User: A tryptophan on my target, a zinc ribbon domain-containing protein from a Candidatus Lokiarchaeota archaeon, nestles among the side chains of an 87-residue minibinder. What holds the pair together?

Target: MGHKYGYYSLKMPLEEVLSRTHSFWATNSGTINSQTTTPNKLIYTLNIKRDISMMSYGETYTMKIGYNPDNETTYVSVEVSLSFGYGMQWLKPQGKMKQWALDLGTTPMKLERTIAPNFVKMFEDIQNMAPYTRVQEATMFCPSCGKINSRENTYCQECGTKLPV

Starting binder: MTYREEFNRDIAKYRRIPNLPASIRRLIDELEGQYEYLMGAYMRVEAAERSGASPAEQRRRKKEHNDAAARLNDMLDDLYDRLAALQ

The two are predicted to dock like this:
Amino acid sequence: MGHKYGYYSLKMPLEEVLSRTHSFWATNSGTINSQTTTPNKLIYTLNIKRDISMMSYGETYTMKIGYNPDNETTYVSVEVSLSFGYGMQWLKPQGKMKQWALDLGTTPMKLERTIAPNFVKMFEDIQNMAPYTRVQEATMFCPSCGKINSRENTYCQECGTKLPV
Amino acid sequence: MTYREEFNRDIAKYRRIPNLPASIRRLIDELEGQYEYLMGAYMRVEAAERSGASPAEQRRRKKEHNDAAARLNDMLDDLYDRLAALQ
Repeated sequence: MGHKYGYYSLKMPLEEVLSRTHSFWATNSGTINSQTTTPNKLIYTLNIKRDISMMSYGETYTMKIGYNPDNETTYVSVEVSLSFGYGMQWLKPQGKMKQWALDLGTTPMKLERTIAPNFVKMFEDIQNMAPYTRVQEATMFCPSCGKINSRENTYCQECGTKLPV
Repeated sequence: MTYREEFNRDIAKYRRIPNLPASIRRLIDELEGQYEYLMGAYMRVEAAERSGASPAEQRRRKKEHNDAAARLNDMLDDLYDRLAALQ
């Protein structure tokens, strides 16, 4: 069976995770064949194929990268498929996923044979959230009164409390 | 890029980590040795096929190769876990 799964969480903004993931594959012989997103722009799905010379057996990675703005956490779910062939065991996808995790500063994990239902549910929840907009990125809540403010404000527009940086 | 080129690049990257523990440096040295062993096992499979060795001998050579590859991957796995512990 050629399917294995990895699951990660990162306290890192969505765009930074996407940027570092693109850089990782660019330097690790990975071709991102497609990148799609959900209507709310909170989930990106990358399809990657890695071929290394005549001794490579072609690995396919499907990475779902989803951002939950409620807890400012980016979640990553990866599904790895292998093409069968002699010598496919030399450099396993598990190693590349651990290198990716090291580069992003998250905990490397052994790829698992089973789907994690809590991650499936989490991505379903994120998919149903309100659209991710620059206004939401550019705003913050006053710690004193709860009023939404531009992040550029030094003081809350409603109550005058000095806003944290 | 070939598997050997990628392996050499990755190993060189890890050797450059400042204050790398000696135990990890020794693991990297062992990894290089295991890679050479795996290459030898691969060549013995190829030689058995070219020479028309018996199906049983060909299966033995393939098993040796597959076991060597599995060991290399276990060692790499260990390396990455140890490197993560430094973070």

Expert: The structures and every effect on binding here are computed predictions, not measurements. That tryptophan, target W90, meets binder Y3 on helix 1 and Y35, L38, M39 and Y42 on helix 2. Binder E6, D10, D77 and D81 form salt bridges, while Y80 on helix 3 lies against target G95, K98, Q99 and L102.

User: How does the binder fare with H65->L and D77->E?

Expert: It is predicted to bind about as well as the start, which remains the current lead. L65 trades contacts with target Y86 and W90 for M88. E77 loses a hydrogen bond to target Q94 but keeps the K98 salt bridge.

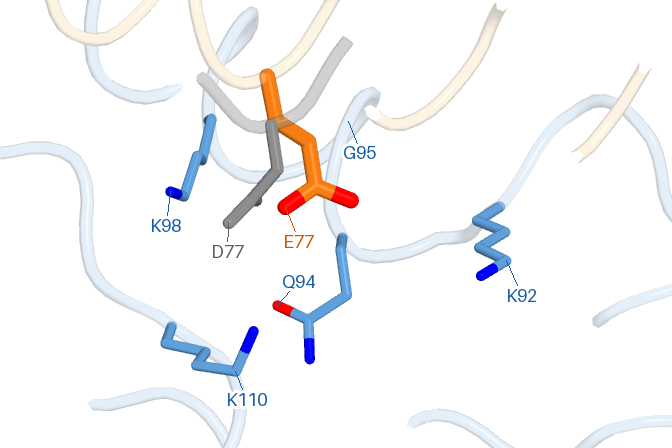
D77->E near target Q94 and K98, with the old side chain gray, the new one orange and target residues blue. Only one of the repeated predictions is pictured each time, with dashes for its possible hydrogen bonds; a bond that most other predictions lack is treated as absent in the text.

User: Do M1->Q, Y3->F and N73->D make the association less stable?

Expert: Yes, far less stable in the prediction, with no reliable pose. In the lead, M1 only grazes the target, Y3 rests against target I52, M55, W90 and L91, and N73 hydrogen-bonds to the target backbone. No single mutation can be blamed.

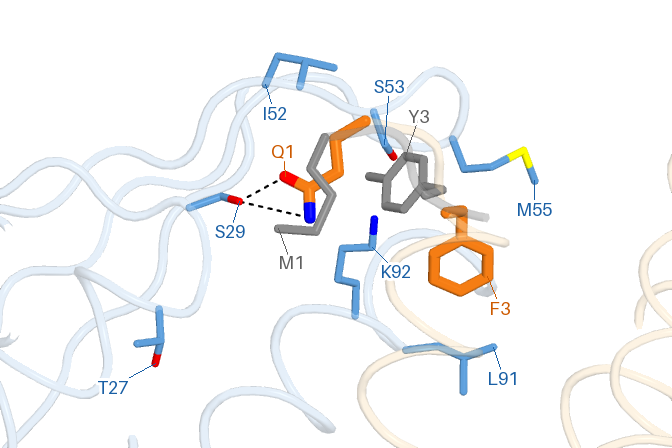
Y3->F and M1->Q near target I52, S53 and M55.

User: Is the mutant with Y3->F, N73->D and A84->F predicted to bind more strongly?

Expert: Yes, and it becomes the current lead. The pose shifts: F3 now meets target M88 and K92, and binder L38, M39 and H65 also reach target M88. D73 exchanges backbone hydrogen bonds for a salt bridge to target K110. Where alanine touched only target P108, F84 covers L102 and the loop from G105 to P108. The previous mutant shares F3 and D73, so adding F84, keeping M1, or both presumably make the difference.

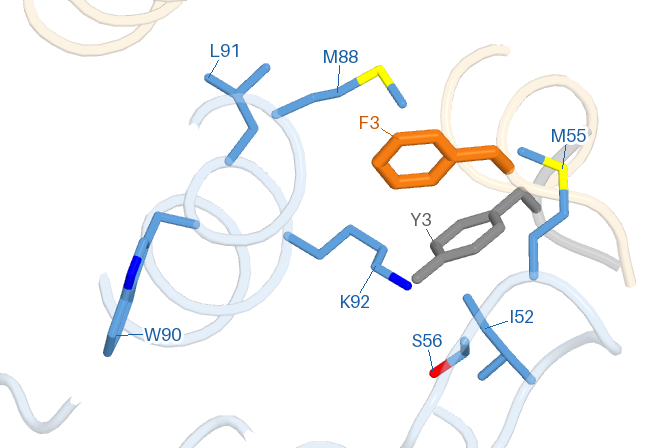
Y3->F near target M88, W90 and K92.

User: Where does R9->K with A69->S rank?

Expert: Far below the current lead in predicted binding, without a dependable pose. R9 on helix 1 sits near the like charge of target K96, and A69 on helix 3 brushes target G87, M88 and L91. These light contacts do not explain so large a loss.

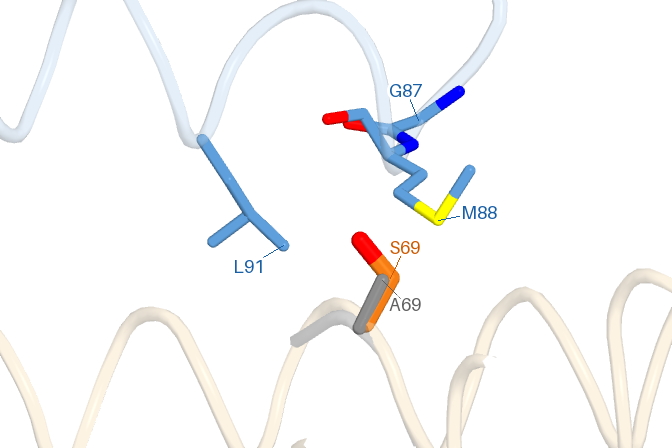
A69->S, overlaid on the lead's pose, near target G87, M88 and L91.

User: Describe binding with E6->D, Y42->W and D77->W.

Expert: It is modelled as much weaker, and no clear arrangement emerges. Shortening E6 may strain its salt bridges to target R50 and K96, and replacing D77 removes the charge paired with target K98 and K110. W42 might also crowd target M55 and M88.

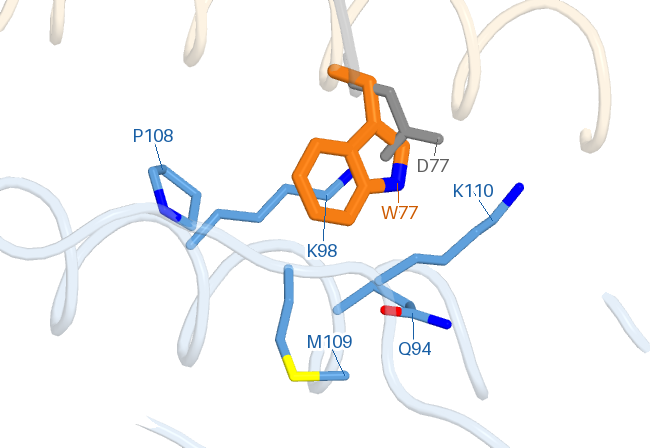
D77->W near target Q94, K98 and K110.

User: Do Y14->V and Y80->Q destabilize the complex?

Expert: Yes, predicted stability falls sharply, leaving the pose uncertain. Y14 on helix 1 hardly reaches the target, but Y80 lies across target K98, Q99 and P108 and hydrogen-bonds to Q99. Glutamine probably cannot replace that broad ring.

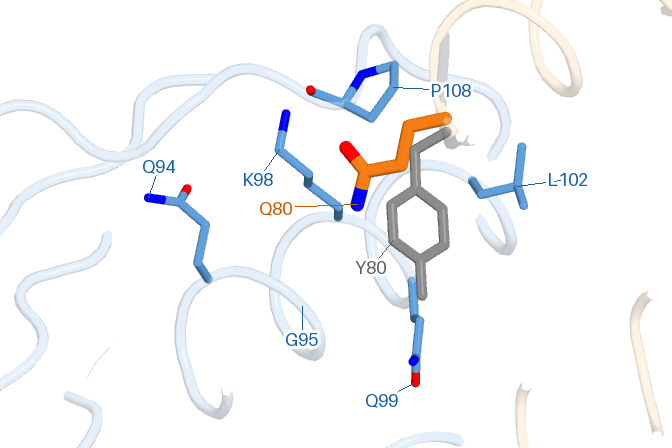
Y80->Q, overlaid on the lead's pose, near target K98, Q99 and P108.

User: Should Y14->L with Y42->W bind more strongly?

Expert: No, it is expected to bind far more weakly, with no trustworthy placement. Y14 skims target Q99 and L102, while Y42 rests on target M55 and M88. Tryptophan may be too bulky there, though it is never tried alone.

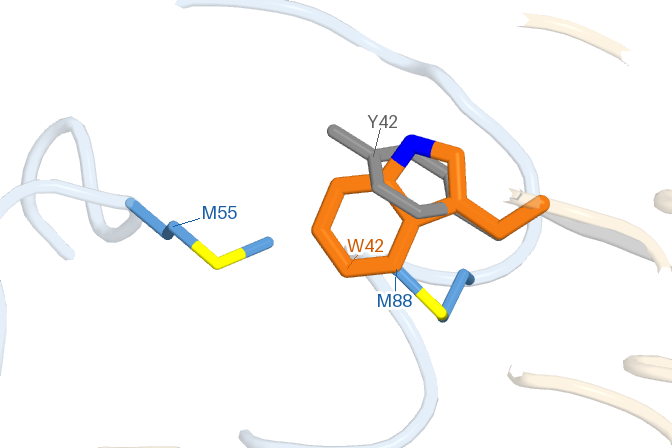
Y42->W, overlaid on the lead's pose, near target M55 and M88.

User: How does the mutant with E6->Q, Y80->A and Q87->E rank?

Expert: Far below the current lead in computed binding, and its pose is unresolved. It loses both the charge facing target R50 and K96 and the Y80 ring. The binder's terminal Q87, which hydrogen-bonds to the backbone of target L102, also loses its side-chain donor.

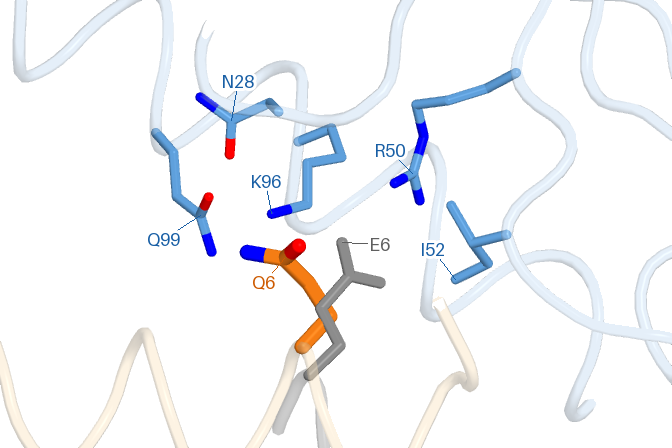
E6->Q, overlaid on the lead's pose, near target R50 and K96.

User: What happens with Y80->I and F84->M?

Expert: Predicted binding is much weaker, with no convincing pose. Both rings on helix 3 lean on target P108 and nearby residues. The replacements are still hydrophobic, which suggests that shape, or the tyrosine's hydrogen bond, matters too.

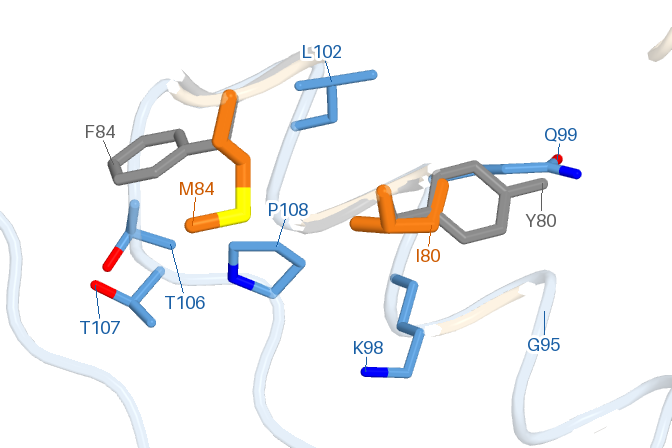
F84->M and Y80->I, overlaid on the lead's pose, near target Q99, L102 and P108.

User: Do L31->V and A70->D loosen the association?

Expert: No, it is predicted to become more stable, and this mutant is now the current lead. Neither position 31 on helix 2 nor 70 on helix 3 touches the target consistently, before or after. Binder Y14 gains packing against target L102, but the contacts otherwise leave the gain unexplained.

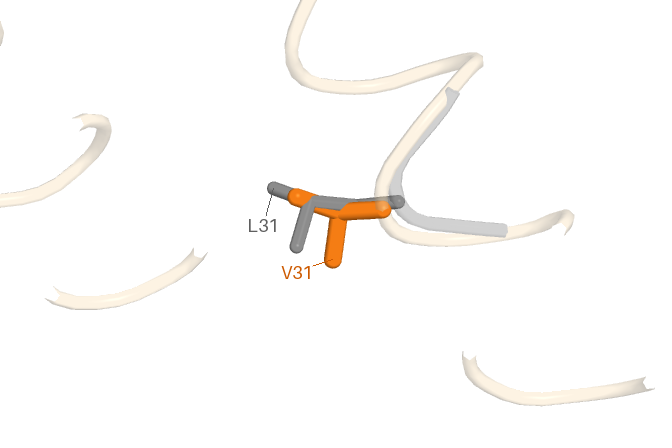
L31->V, with no target residue close enough to draw.

User: Is stronger binding expected from E6->Q with L76->G?

Expert: No, far weaker binding is predicted, in a different pose. The salt bridges to target R50 and K96 give way to glancing contacts around I52 and S53. L76 only brushed target L91, but glycine may destabilize helix 3, so either mutation could be responsible.

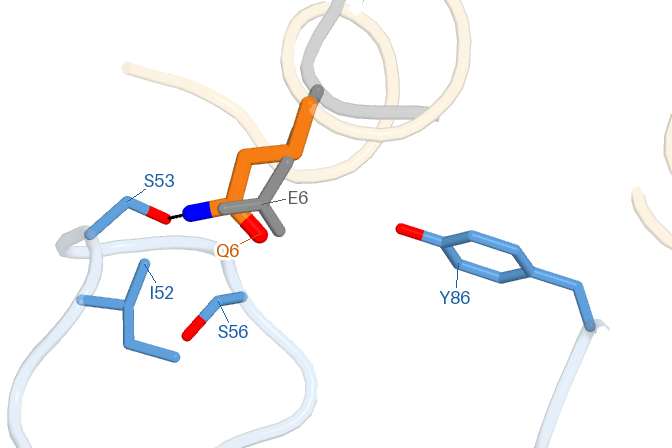
E6->Q, with the old binder overlaid on the mutant's pose, near target I52, S53, S56 and Y86.

User: Where do E6->M and Y80->I place the binder?

Expert: Far below the current lead in predicted binding, with no settled pose. Methionine cannot pair with the charges of target R50 and K96, and isoleucine lacks a hydroxyl for target Q99.

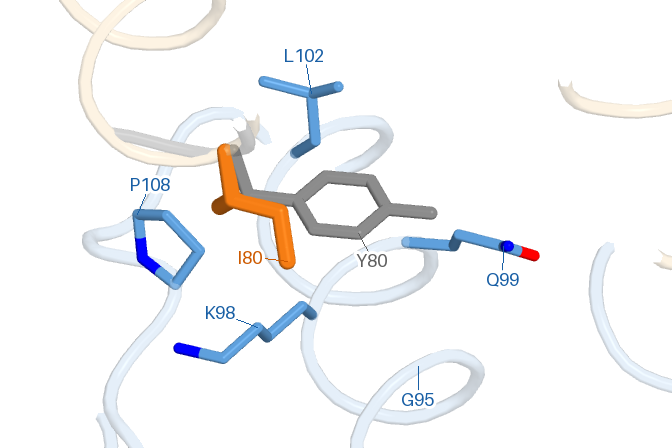
Y80->I, overlaid on the lead's pose, near target K98, Q99 and P108.

User: How does M39->Y with Y80->G bind?

Expert: Much more weakly, according to the prediction, which cannot place it reliably. Tyrosine adds bulk where M39 meets target M88, and glycine removes the whole side chain covering target K98, Q99 and P108.

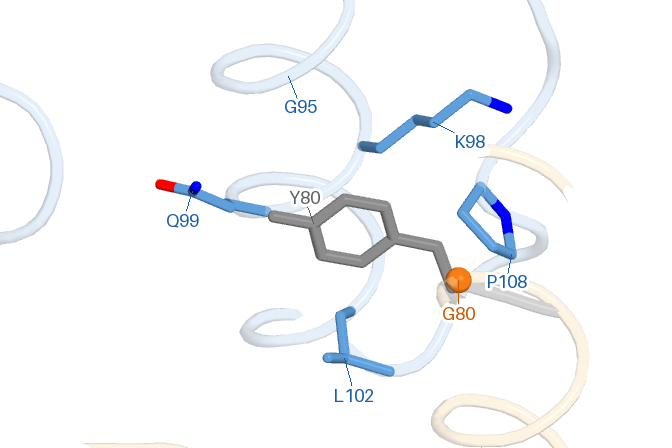
Y80->G, overlaid on the lead's pose, near target G95, K98 and Q99.

User: Is the complex less stable with M1->Q and F84->R?

Expert: Yes, far less stable as modelled, with its geometry in doubt. M1 just grazes target I52 and S53. Arginine puts a flexible, charged chain where F84 covers target L102 and the adjoining loop, plausibly a poor match.

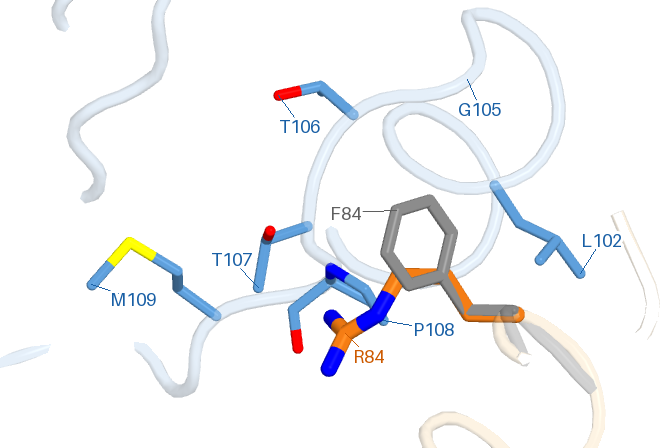
F84->R, overlaid on the lead's pose, near target L102, T106 and P108.

User: Do L38->W and F84->T strengthen binding?

Expert: No, computed binding is far weaker, and no credible pose appears. Tryptophan may overfill the space L38 occupies beside target M88, while threonine is probably too small to span target L102 and P108.

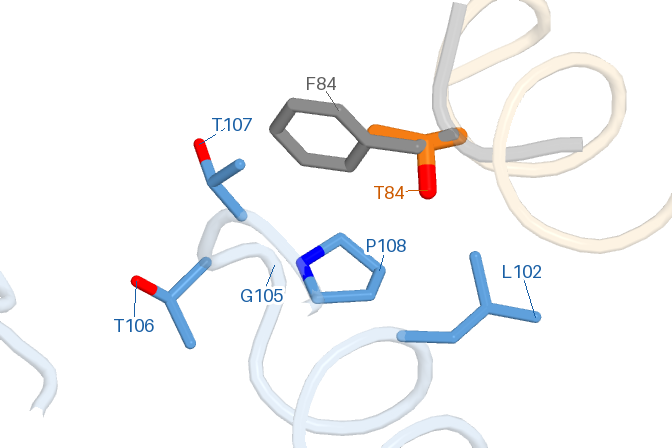
F84->T near target L102, G105 and P108.

User: How should V45->A with H65->M be ranked?

Expert: Above the current lead in predicted binding, so it takes over. Position 45 on helix 2 has no lasting target contact either way. H65 touched target Y86 and M88, whereas M65 keeps only M88, and binder Y14 and M39 lose their packing. A nonpolar partner may suit that methionine better, but the two mutations are not separated.

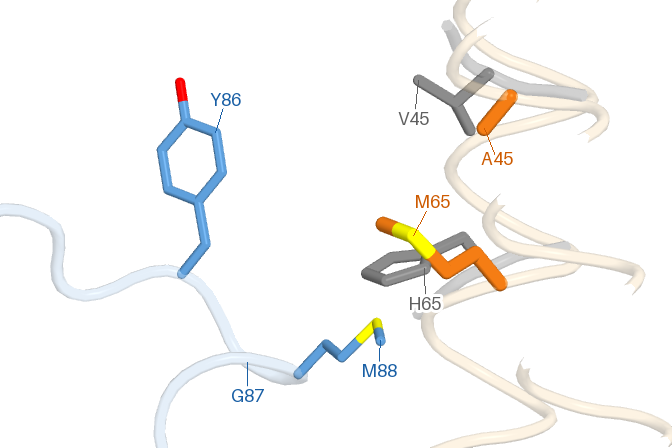
H65->M and V45->A near target Y86, G87 and M88.

User: And how does L76->I with F84->M bind?

Expert: Far more weakly in the prediction, without a well-defined pose. L76 makes only slight contact with target L91, so losing the flat F84 ring against the target loop seems the likelier cause, although branched isoleucine could also disturb helix 3.

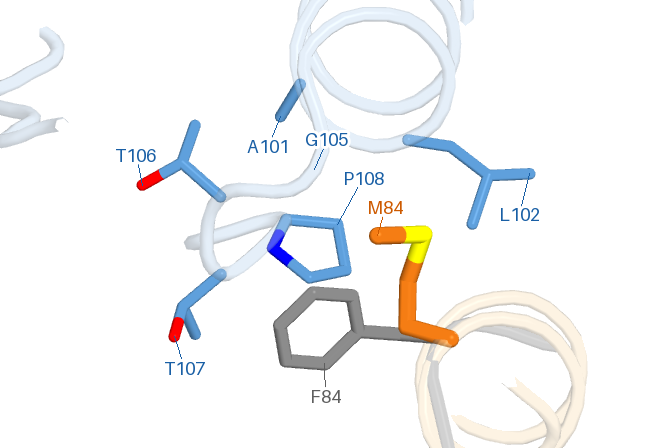
F84->M, overlaid on the lead's pose, near target L102, T107 and P108.

User: Which design is best overall?

Expert: The one carrying Y3->F, L31->V, V45->A, H65->M, A70->D, N73->D and A84->F. It is predicted to bind far better than the start, with a confidently modelled interface.

Final binder: MTFREEFNRDIAKYRRIPNLPASIRRLIDEVEGQYEYLMGAYMRAEAAERSGASPAEQRRRKKEMNDAADRLDDMLDDLYDRLFALQ

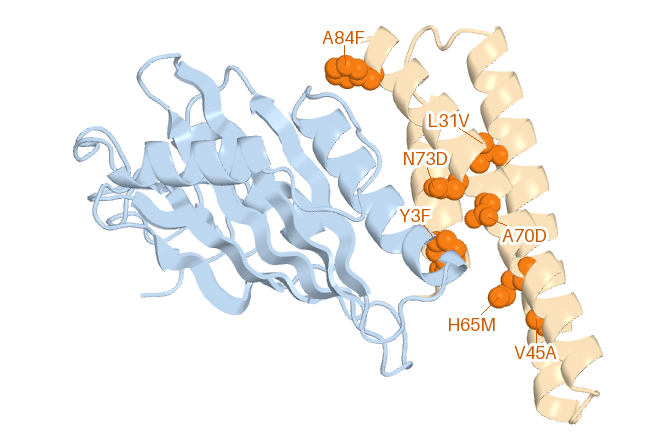
The final complex, with the target pale blue, the binder pale orange and side chains that differ from the start as orange spheres.

User: What does this target want from a binder?

Expert: The predictions favor acidic side chains facing its positive charges: binder E6 at target R50 and K96, binder D10 at target K96, binder D73 at target K110, and binder D77 at target K98 and K110. They also favor a largely nonpolar cradle of binder L38, Y42, M65 and A69 around target M88. On helix 3 they prefer aromatic rings, with Y80 across target K98, Q99 and P108, and F84 over target L102 and the following loop.

They argue against replacing binder E6, Y80 or F84, and against bulkier rings at binder positions 38, 39 or 42. Every such mutant fares far worse in the predictions, though each carries other mutations, so these lessons rest on the pattern across mutants.